Reading a nanobody interface on an archaeal PHP domain-containing protein

The surface this nanobody covers is a patch of helices and neighbouring loops on an archaeal PHP domain-containing protein, mixing charged side chains, prolines and exposed backbone.

Target sequence: MRARGLGAEIIVVHGETIVEPVIPGTNHVAVSCPEVDILAHPGLITVDDAELARENGVTLELSARKGHCLGNGHVAGVAREVGVPVVIDTDTHAPGDLLDYDMARRVGLGAGLDESEVEEALVKNPRKLLKGNGII

Starting nanobody: QVQLQESGGGLVQAGGSLRLSCAASAAIFRFFSMGWYRQAPGKERAAAAAAFRDGSTYAADSVKGRFTISRDNAKNTVYLQMNSLKPEDTAVYYCAARKYPEFGFGYWGQGTQVTVSS

Structure prediction before any mutation:
Amino acid sequence: MRARGLGAEIIVVHGETIVEPVIPGTNHVAVSCPEVDILAHPGLITVDDAELARENGVTLELSARKGHCLGNGHVAGVAREVGVPVVIDTDTHAPGDLLDYDMARRVGLGAGLDESEVEEALVKNPRKLLKGNGII
Amino acid sequence: QVQLQESGGGLVQAGGSLRLSCAASAAIFRFFSMGWYRQAPGKERAAAAAAFRDGSTYAADSVKGRFTISRDNAKNTVYLQMNSLKPEDTAVYYCAARKYPEFGFGYWGQGTQVTVSS
Repeated sequence: MRARGLGAEIIVVHGETIVEPVIPGTNHVAVSCPEVDILAHPGLITVDDAELARENGVTLELSARKGHCLGNGHVAGVAREVGVPVVIDTDTHAPGDLLDYDMARRVGLGAGLDESEVEEALVKNPRKLLKGNGII
Repeated sequence: QVQLQESGGGLVQAGGSLRLSCAASAAIFRFFSMGWYRQAPGKERAAAAAAFRDGSTYAADSVKGRFTISRDNAKNTVYLQMNSLKPEDTAVYYCAARKYPEFGFGYWGQGTQVTVSS
């Protein structure tokens, strides 16, 4: 069932990490699927896959979780080059895994984002994901 | 590959009607809002009408009451019925599909010319 507005249903796929063996092509399959909204911790994502993510409306997520965060700098760099939106994991529903807002901000800075890019990732981009009913 | 296929443009006298069609892949049709932009000579491309994923629709003030947008789920196609056409409706009409309109990304058709003669 789909509720009104895009904020009622957000589909997240976990991407390839750099710390675990993962079947090659996991990122590609996710960004090729128009129903996916967010690709989390996509490791060493390629420029081609980031471009496909941009076109299919798949936002890339930087992670605050140990191990997963090791790829953040690469993801941020590719996202900046391609112009695909990023978000930083701010899910407070899992307190043991998700830290407060200030920690998420520092995760973005540590990934090489500037303050403006951090504000986009923490505030502006999540709002745009929730306001999917705008004029096309 | 081609994600959006437009058809139905052409030359029509003022007061006449045309119907534009935009066929999409099943995945795009299901998960994206779809609509029409138009670009008149010397003007910026502007939204004309849209059918959002939640079933609501939009029409620009300049076409409200004259243009009706509809979806055909069996054909994964969006139609723009244009009635009471005026010379100022002359433009290239582009089908567009967007998942998150505020990001501005997504797919465009190649455009179809609509010319309204007086």

Structures and outcomes here are all computed predictions, not measurements. Numbering runs sequentially along each chain, without an antibody scheme. Every swap is in the binder, and each variant is compared with the parent sequence, the best design so far.

Q: CDR2's Phe52 packs on target residues Asn133 to Ile135, while CDR3's Tyr100 hydrogen-bonds to target Asp37 and contacts Gly57 and Leu129. What's the verdict on p.Phe52Tyr with p.Tyr100Asn?

A: Unfavourable, with weaker predicted binding. No reliable pose emerges, and neither swap can be blamed separately.

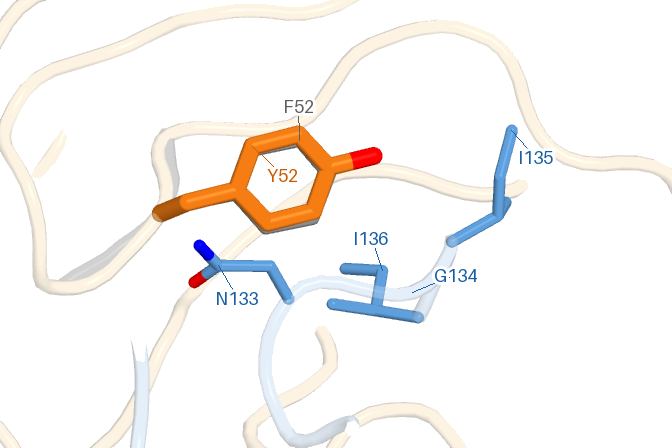
Swap p.Phe52Tyr, overlaid on the parent's pose near target Asn133 to Ile136, with the old side chain gray, the new orange and target residues blue. Here and below, any dashes link polar atoms that lie close in one sampled model; the text goes by what most predictions agree on, which may be fewer bonds.

Q: In CDR3, Pro101 lies against target Gly134 to Ile136, and Phe105 against target Arg54 and Pro85. What is the expected effect of p.Pro101Gly with p.Phe105Ser?

A: They are expected to diminish binding. The placement is uncertain; losing both proline's rigidity and nonpolar surface may loosen the loop.

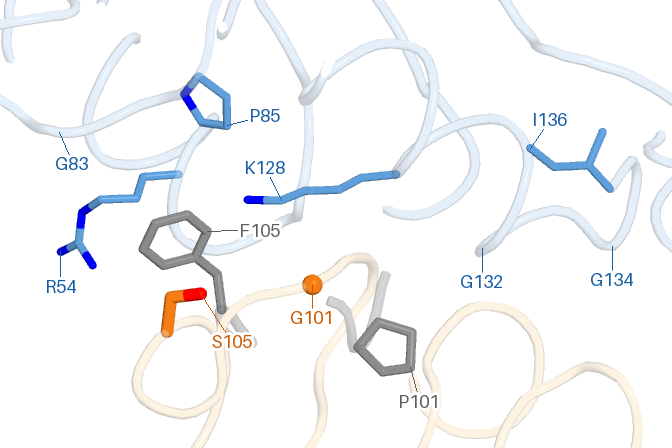
Swaps p.Pro101Gly and p.Phe105Ser with target Arg54, Pro85, Gly134 and Ile136.

Q: CDR1's Phe32 rests on target Pro34 and Asn56, and the binder's Met34 grazes target Ile136. Is p.Phe32Tyr with p.Met34Tyr likely to hurt?

A: Yes, the prediction worsens. The binder finds no convincing position, perhaps because one or both tyrosines crowd their surroundings.

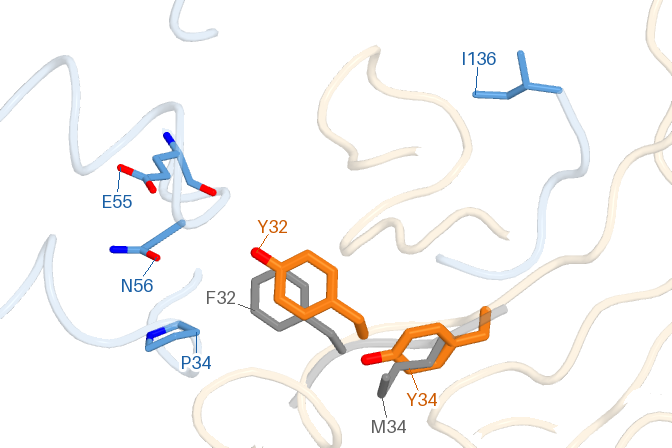
Swaps p.Phe32Tyr and p.Met34Tyr with target Pro34, Asn56 and Ile136.

Q: In CDR3, Lys99 hydrogen-bonds to the target backbone at Pro34, Val36 and Asn56, while Tyr107 packs on target Glu55 and hydrogen-bonds to Asn56. Would you expect p.Lys99Leu with p.Tyr107Trp to help?

A: No, they should hinder engagement. The pose is unresolved. Leucine cannot donate side-chain hydrogen bonds and tryptophan lacks the hydroxyl, so either could matter.

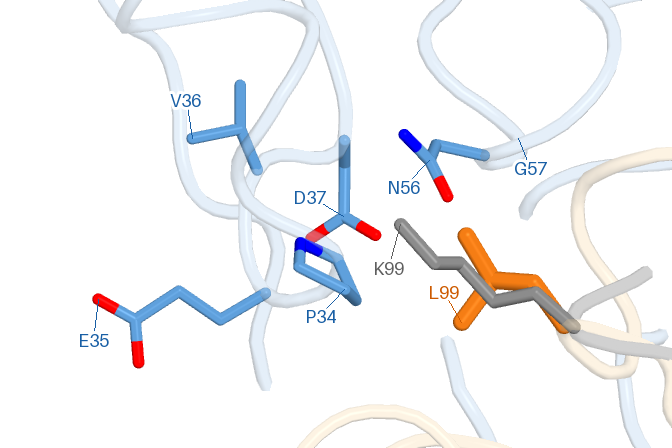
Swap p.Lys99Leu, overlaid on the parent's pose near target Pro34, Val36 and Asn56.

Q: Phe105 sits against target Arg54 and Pro85. Is binding gained or reduced with p.Phe105Glu?

A: Reduced, in the model, with no dependable pose. Despite the nearby arginine, a charged side chain may suit this packing site poorly.

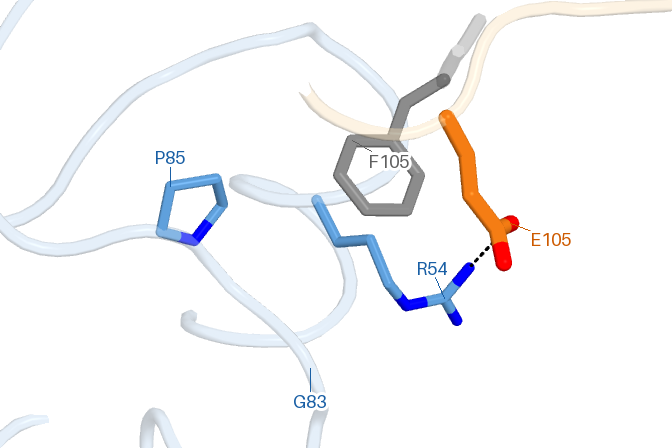
Swap p.Phe105Glu with target Arg54 and Pro85.

Q: Lys99 bonds to target backbone, and Phe105 covers target Arg54 and Pro85. What's the verdict on p.Lys99Arg with p.Phe105Trp?

A: Unfavourable, with weaker computed binding and an unsettled placement. Both swaps keep the general chemistry but add bulk, which may not fit.

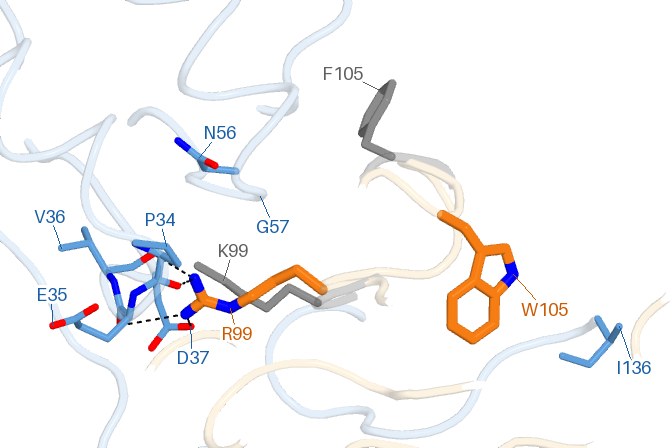
Swaps p.Lys99Arg and p.Phe105Trp with target Pro34, Val36, Asp37 and Asn56.

Q: CDR1's Phe31 packs on target Pro34 and Glu35. What effect is expected from p.Phe31Asn?

A: It is expected to diminish binding. No clear pose forms. Aromatic rings stack well on proline, and a small polar amide probably cannot substitute.

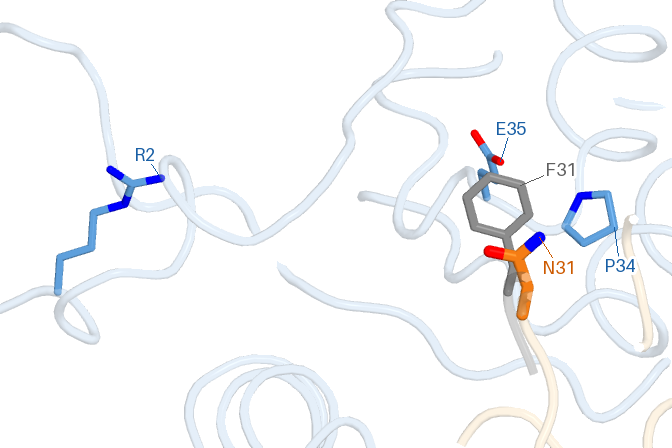
Swap p.Phe31Asn with target Pro34 and Glu35.

Q: Phe105 still leans on target Arg54 and Pro85. Is p.Phe105Val likely to hurt?

A: No, it should actually help, and it enters the parent sequence. The backbones of binder Val105 and Phe103 now hydrogen-bond to target Arg54, although Phe103 leaves target Asn125 and Lys128. A compact nonpolar side chain may let the loop approach Arg54 more closely.

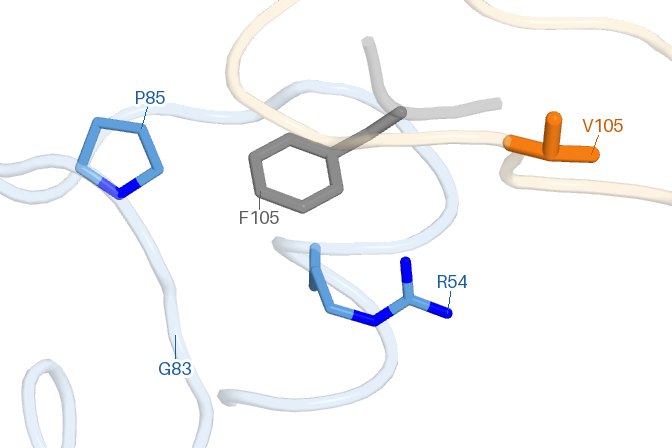
Swap p.Phe105Val with target Arg54 and Pro85.

Q: CDR2's Asp54 has no steady contact in this parent; Tyr100 hydrogen-bonds to target Asp37 and packs on Leu129 and Gly132. Would you expect p.Asp54Glu with p.Tyr100Asn to help?

A: No, they should hinder engagement. Glu54 only brushes target Asn133, and Asn100 only brushes target Leu129 and Gly132. Binder Lys99 loses its salt bridge to target Asp37, and Phe103 its bond to target Arg54. Nothing evident compensates.

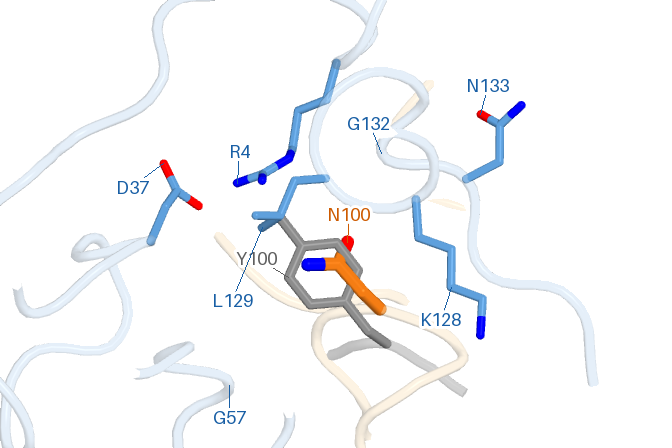
Swap p.Tyr100Asn with target Asp37, Leu129 and Gly132.

Q: Tyr100 spans target Asp37, Leu129 and Gly132, while CDR3's Gly106 skims target Glu55. Is binding gained or reduced with p.Tyr100Gly and p.Gly106Phe?

A: Greatly reduced, by prediction, with no credible pose. Removing one side chain while adding a ring where there was none may distort CDR3.

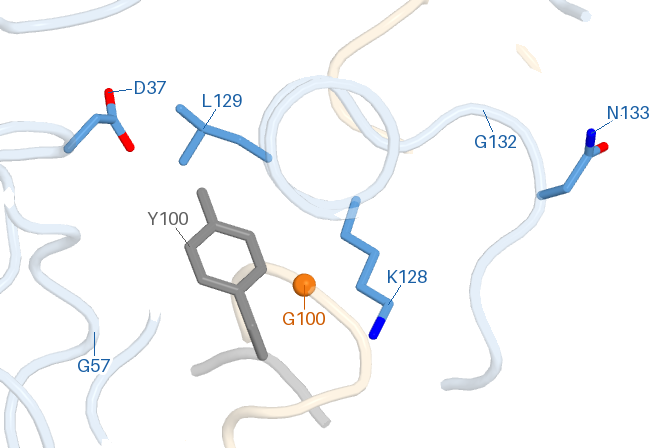
Swap p.Tyr100Gly with target Asp37, Leu129 and Gly132.

Q: CDR3's Arg98 has no lasting target contact, and Tyr100 still bonds to target Asp37. What's the verdict on p.Arg98Ala with p.Tyr100Asn?

A: Favourable: predicted binding improves, and both swaps join the parent sequence. The pose shifts, and Asn100 hydrogen-bonds to the backbone of target Lys128. Binder Phe103 regains target Asn125 and Lys128 but loses Arg54, and the Lys99 salt bridge goes. Asn100 appeared in poorer variants earlier, so its value seems to depend on context. Ala98 makes no steady contact but may allow the shift.

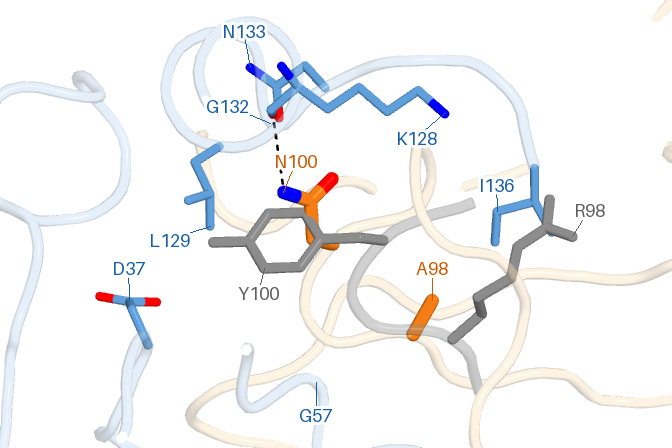
Swaps p.Tyr100Asn and p.Arg98Ala with target Asp37, Lys128 and Leu129.

Q: CDR2's Arg53 lies near the like-charged target Arg4. What is the expected effect of p.Arg53Pro?

A: Essentially none is expected, so the parent stays. Pro53 makes no steady contact, and binder Lys99 now nears target Arg4, perhaps trading one repulsion for another.

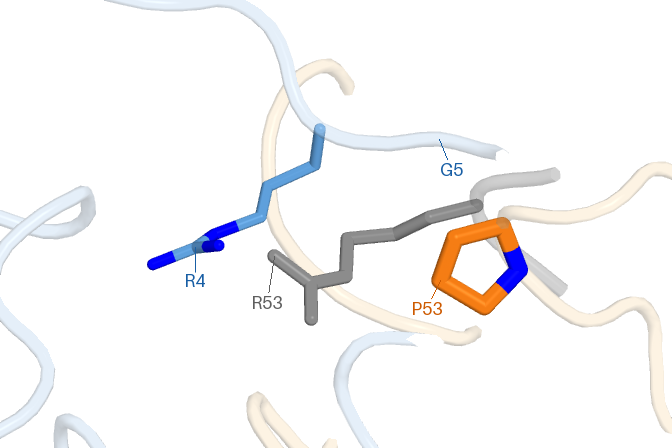
Swap p.Arg53Pro with target Arg4 and Gly5.

Q: Asn100 hydrogen-bonds to the backbone of target Lys128. Is p.Asn100Ala likely to hurt?

A: Yes, it likely does. Alanine packs on Lys128 in a different pose but has no side-chain donor, suggesting that the amide's bond helps position this parent.

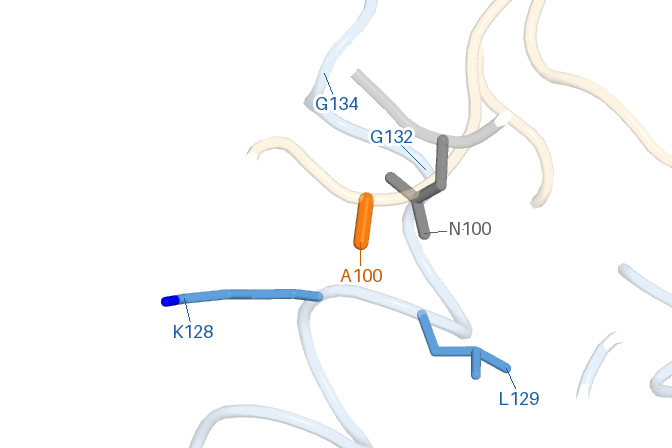
Swap p.Asn100Ala with target Lys128 and Leu129.

Q: CDR1's Ala27 packs on target Pro34. Would you expect p.Ala27Gly to help?

A: Yes, it should, and the parent sequence takes it up. Glycine hardly reaches Pro34, so contacts do not explain the gain; backbone freedom might.

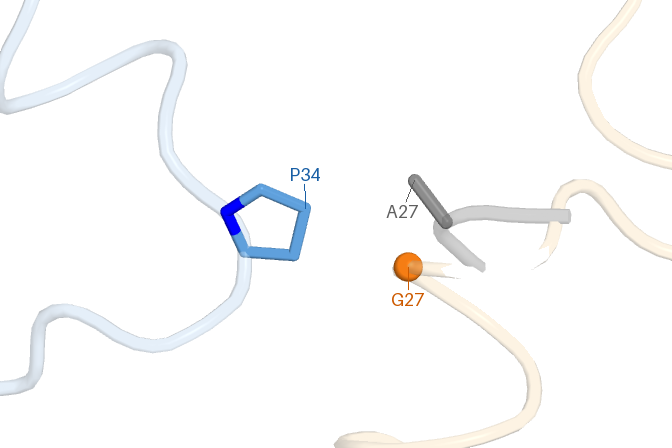
Swap p.Ala27Gly with target Pro34.

Q: Asp54 holds no steady target contact. Is binding gained or reduced with p.Asp54Glu?

A: Neither; predicted binding is about unchanged, and Asp54 stays. The longer acid finds no partner either.

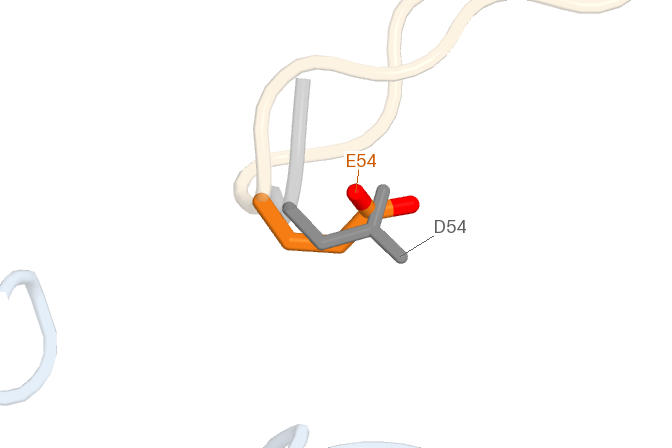
Swap p.Asp54Glu, with no target residue close enough to draw.

Q: In this parent, Arg53 hydrogen-bonds to target Asn133 and the Gly132 backbone, while Asp54 remains unpartnered. What's the verdict on p.Arg53Lys with p.Asp54Glu?

A: Neutral, with similar predicted binding, so neither is kept. The pose shifts, Lys53 only grazes those residues, and binder Lys99 gains packing on target Asn56. The arginine's bonds appear dispensable.

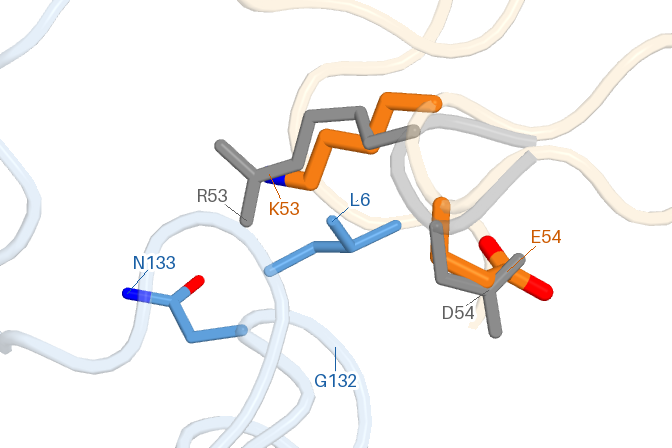
Swaps p.Arg53Lys and p.Asp54Glu with target Gly132 and Asn133.

Q: Phe31 covers target Pro34 and Glu35. What effect is expected from p.Phe31Trp?

A: Little or none is expected, and Phe31 stays. Tryptophan keeps both contacts and adds target Ile11, so either ring seems sufficient.

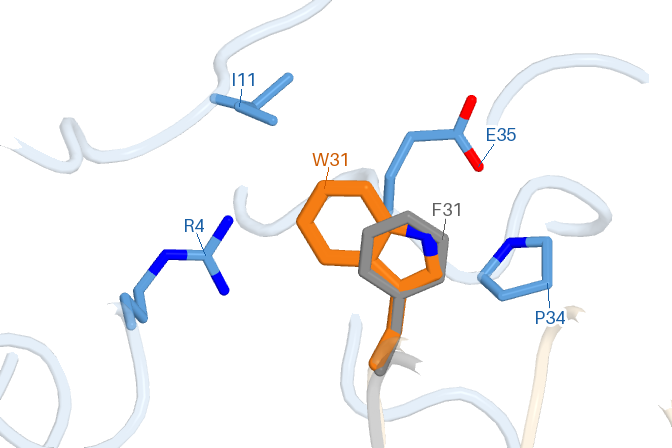
Swap p.Phe31Trp with target Ile11, Pro34 and Glu35.

The best design carries p.Ala27Gly, p.Arg98Ala, p.Tyr100Asn and p.Phe105Val. Its predicted binding is far better than the start's, though the modelled interface is only moderately certain.

Final nanobody: QVQLQESGGGLVQAGGSLRLSCAASAGIFRFFSMGWYRQAPGKERAAAAAAFRDGSTYAADSVKGRFTISRDNAKNTVYLQMNSLKPEDTAVYYCAAAKNPEFGVGYWGQGTQVTVSS

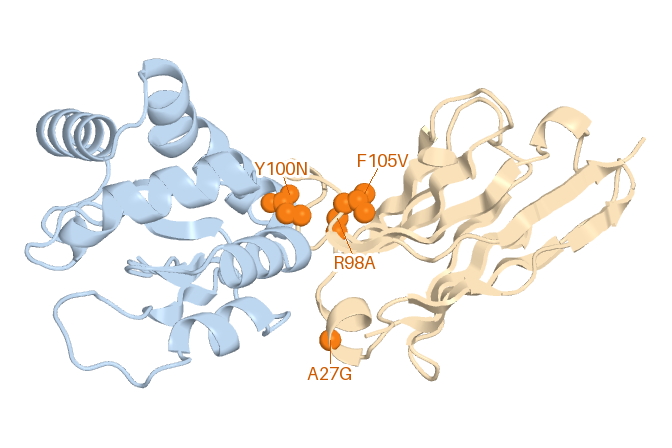
The final complex, target pale blue and binder pale orange, with side chains that differ from the start as orange spheres.

For this target, the predictions favour aromatic rings at binder positions 31 and 32 against target Pro34, and lysine at 99 bonding to the target backbone at Pro34, Val36 and Asn56. Binder Tyr107 supplies a further hydrogen bond to target Asn56. Around target Lys128, they favour Asn100, introduced alongside Ala98, for backbone bonding and Phe103 for packing, with binder Glu102 forming a salt bridge to target Lys131. Valine is preferred at binder position 105 and glycine at 27, while 53 and 54 tolerate the changes tried.

The predictions argue against asparagine at 31, glutamate at 105, and alanine in place of Asn100. Swaps at 32, 99, 101, 106 and 107 also fare poorly, but they appear only in pairs, so their individual costs remain uncertain.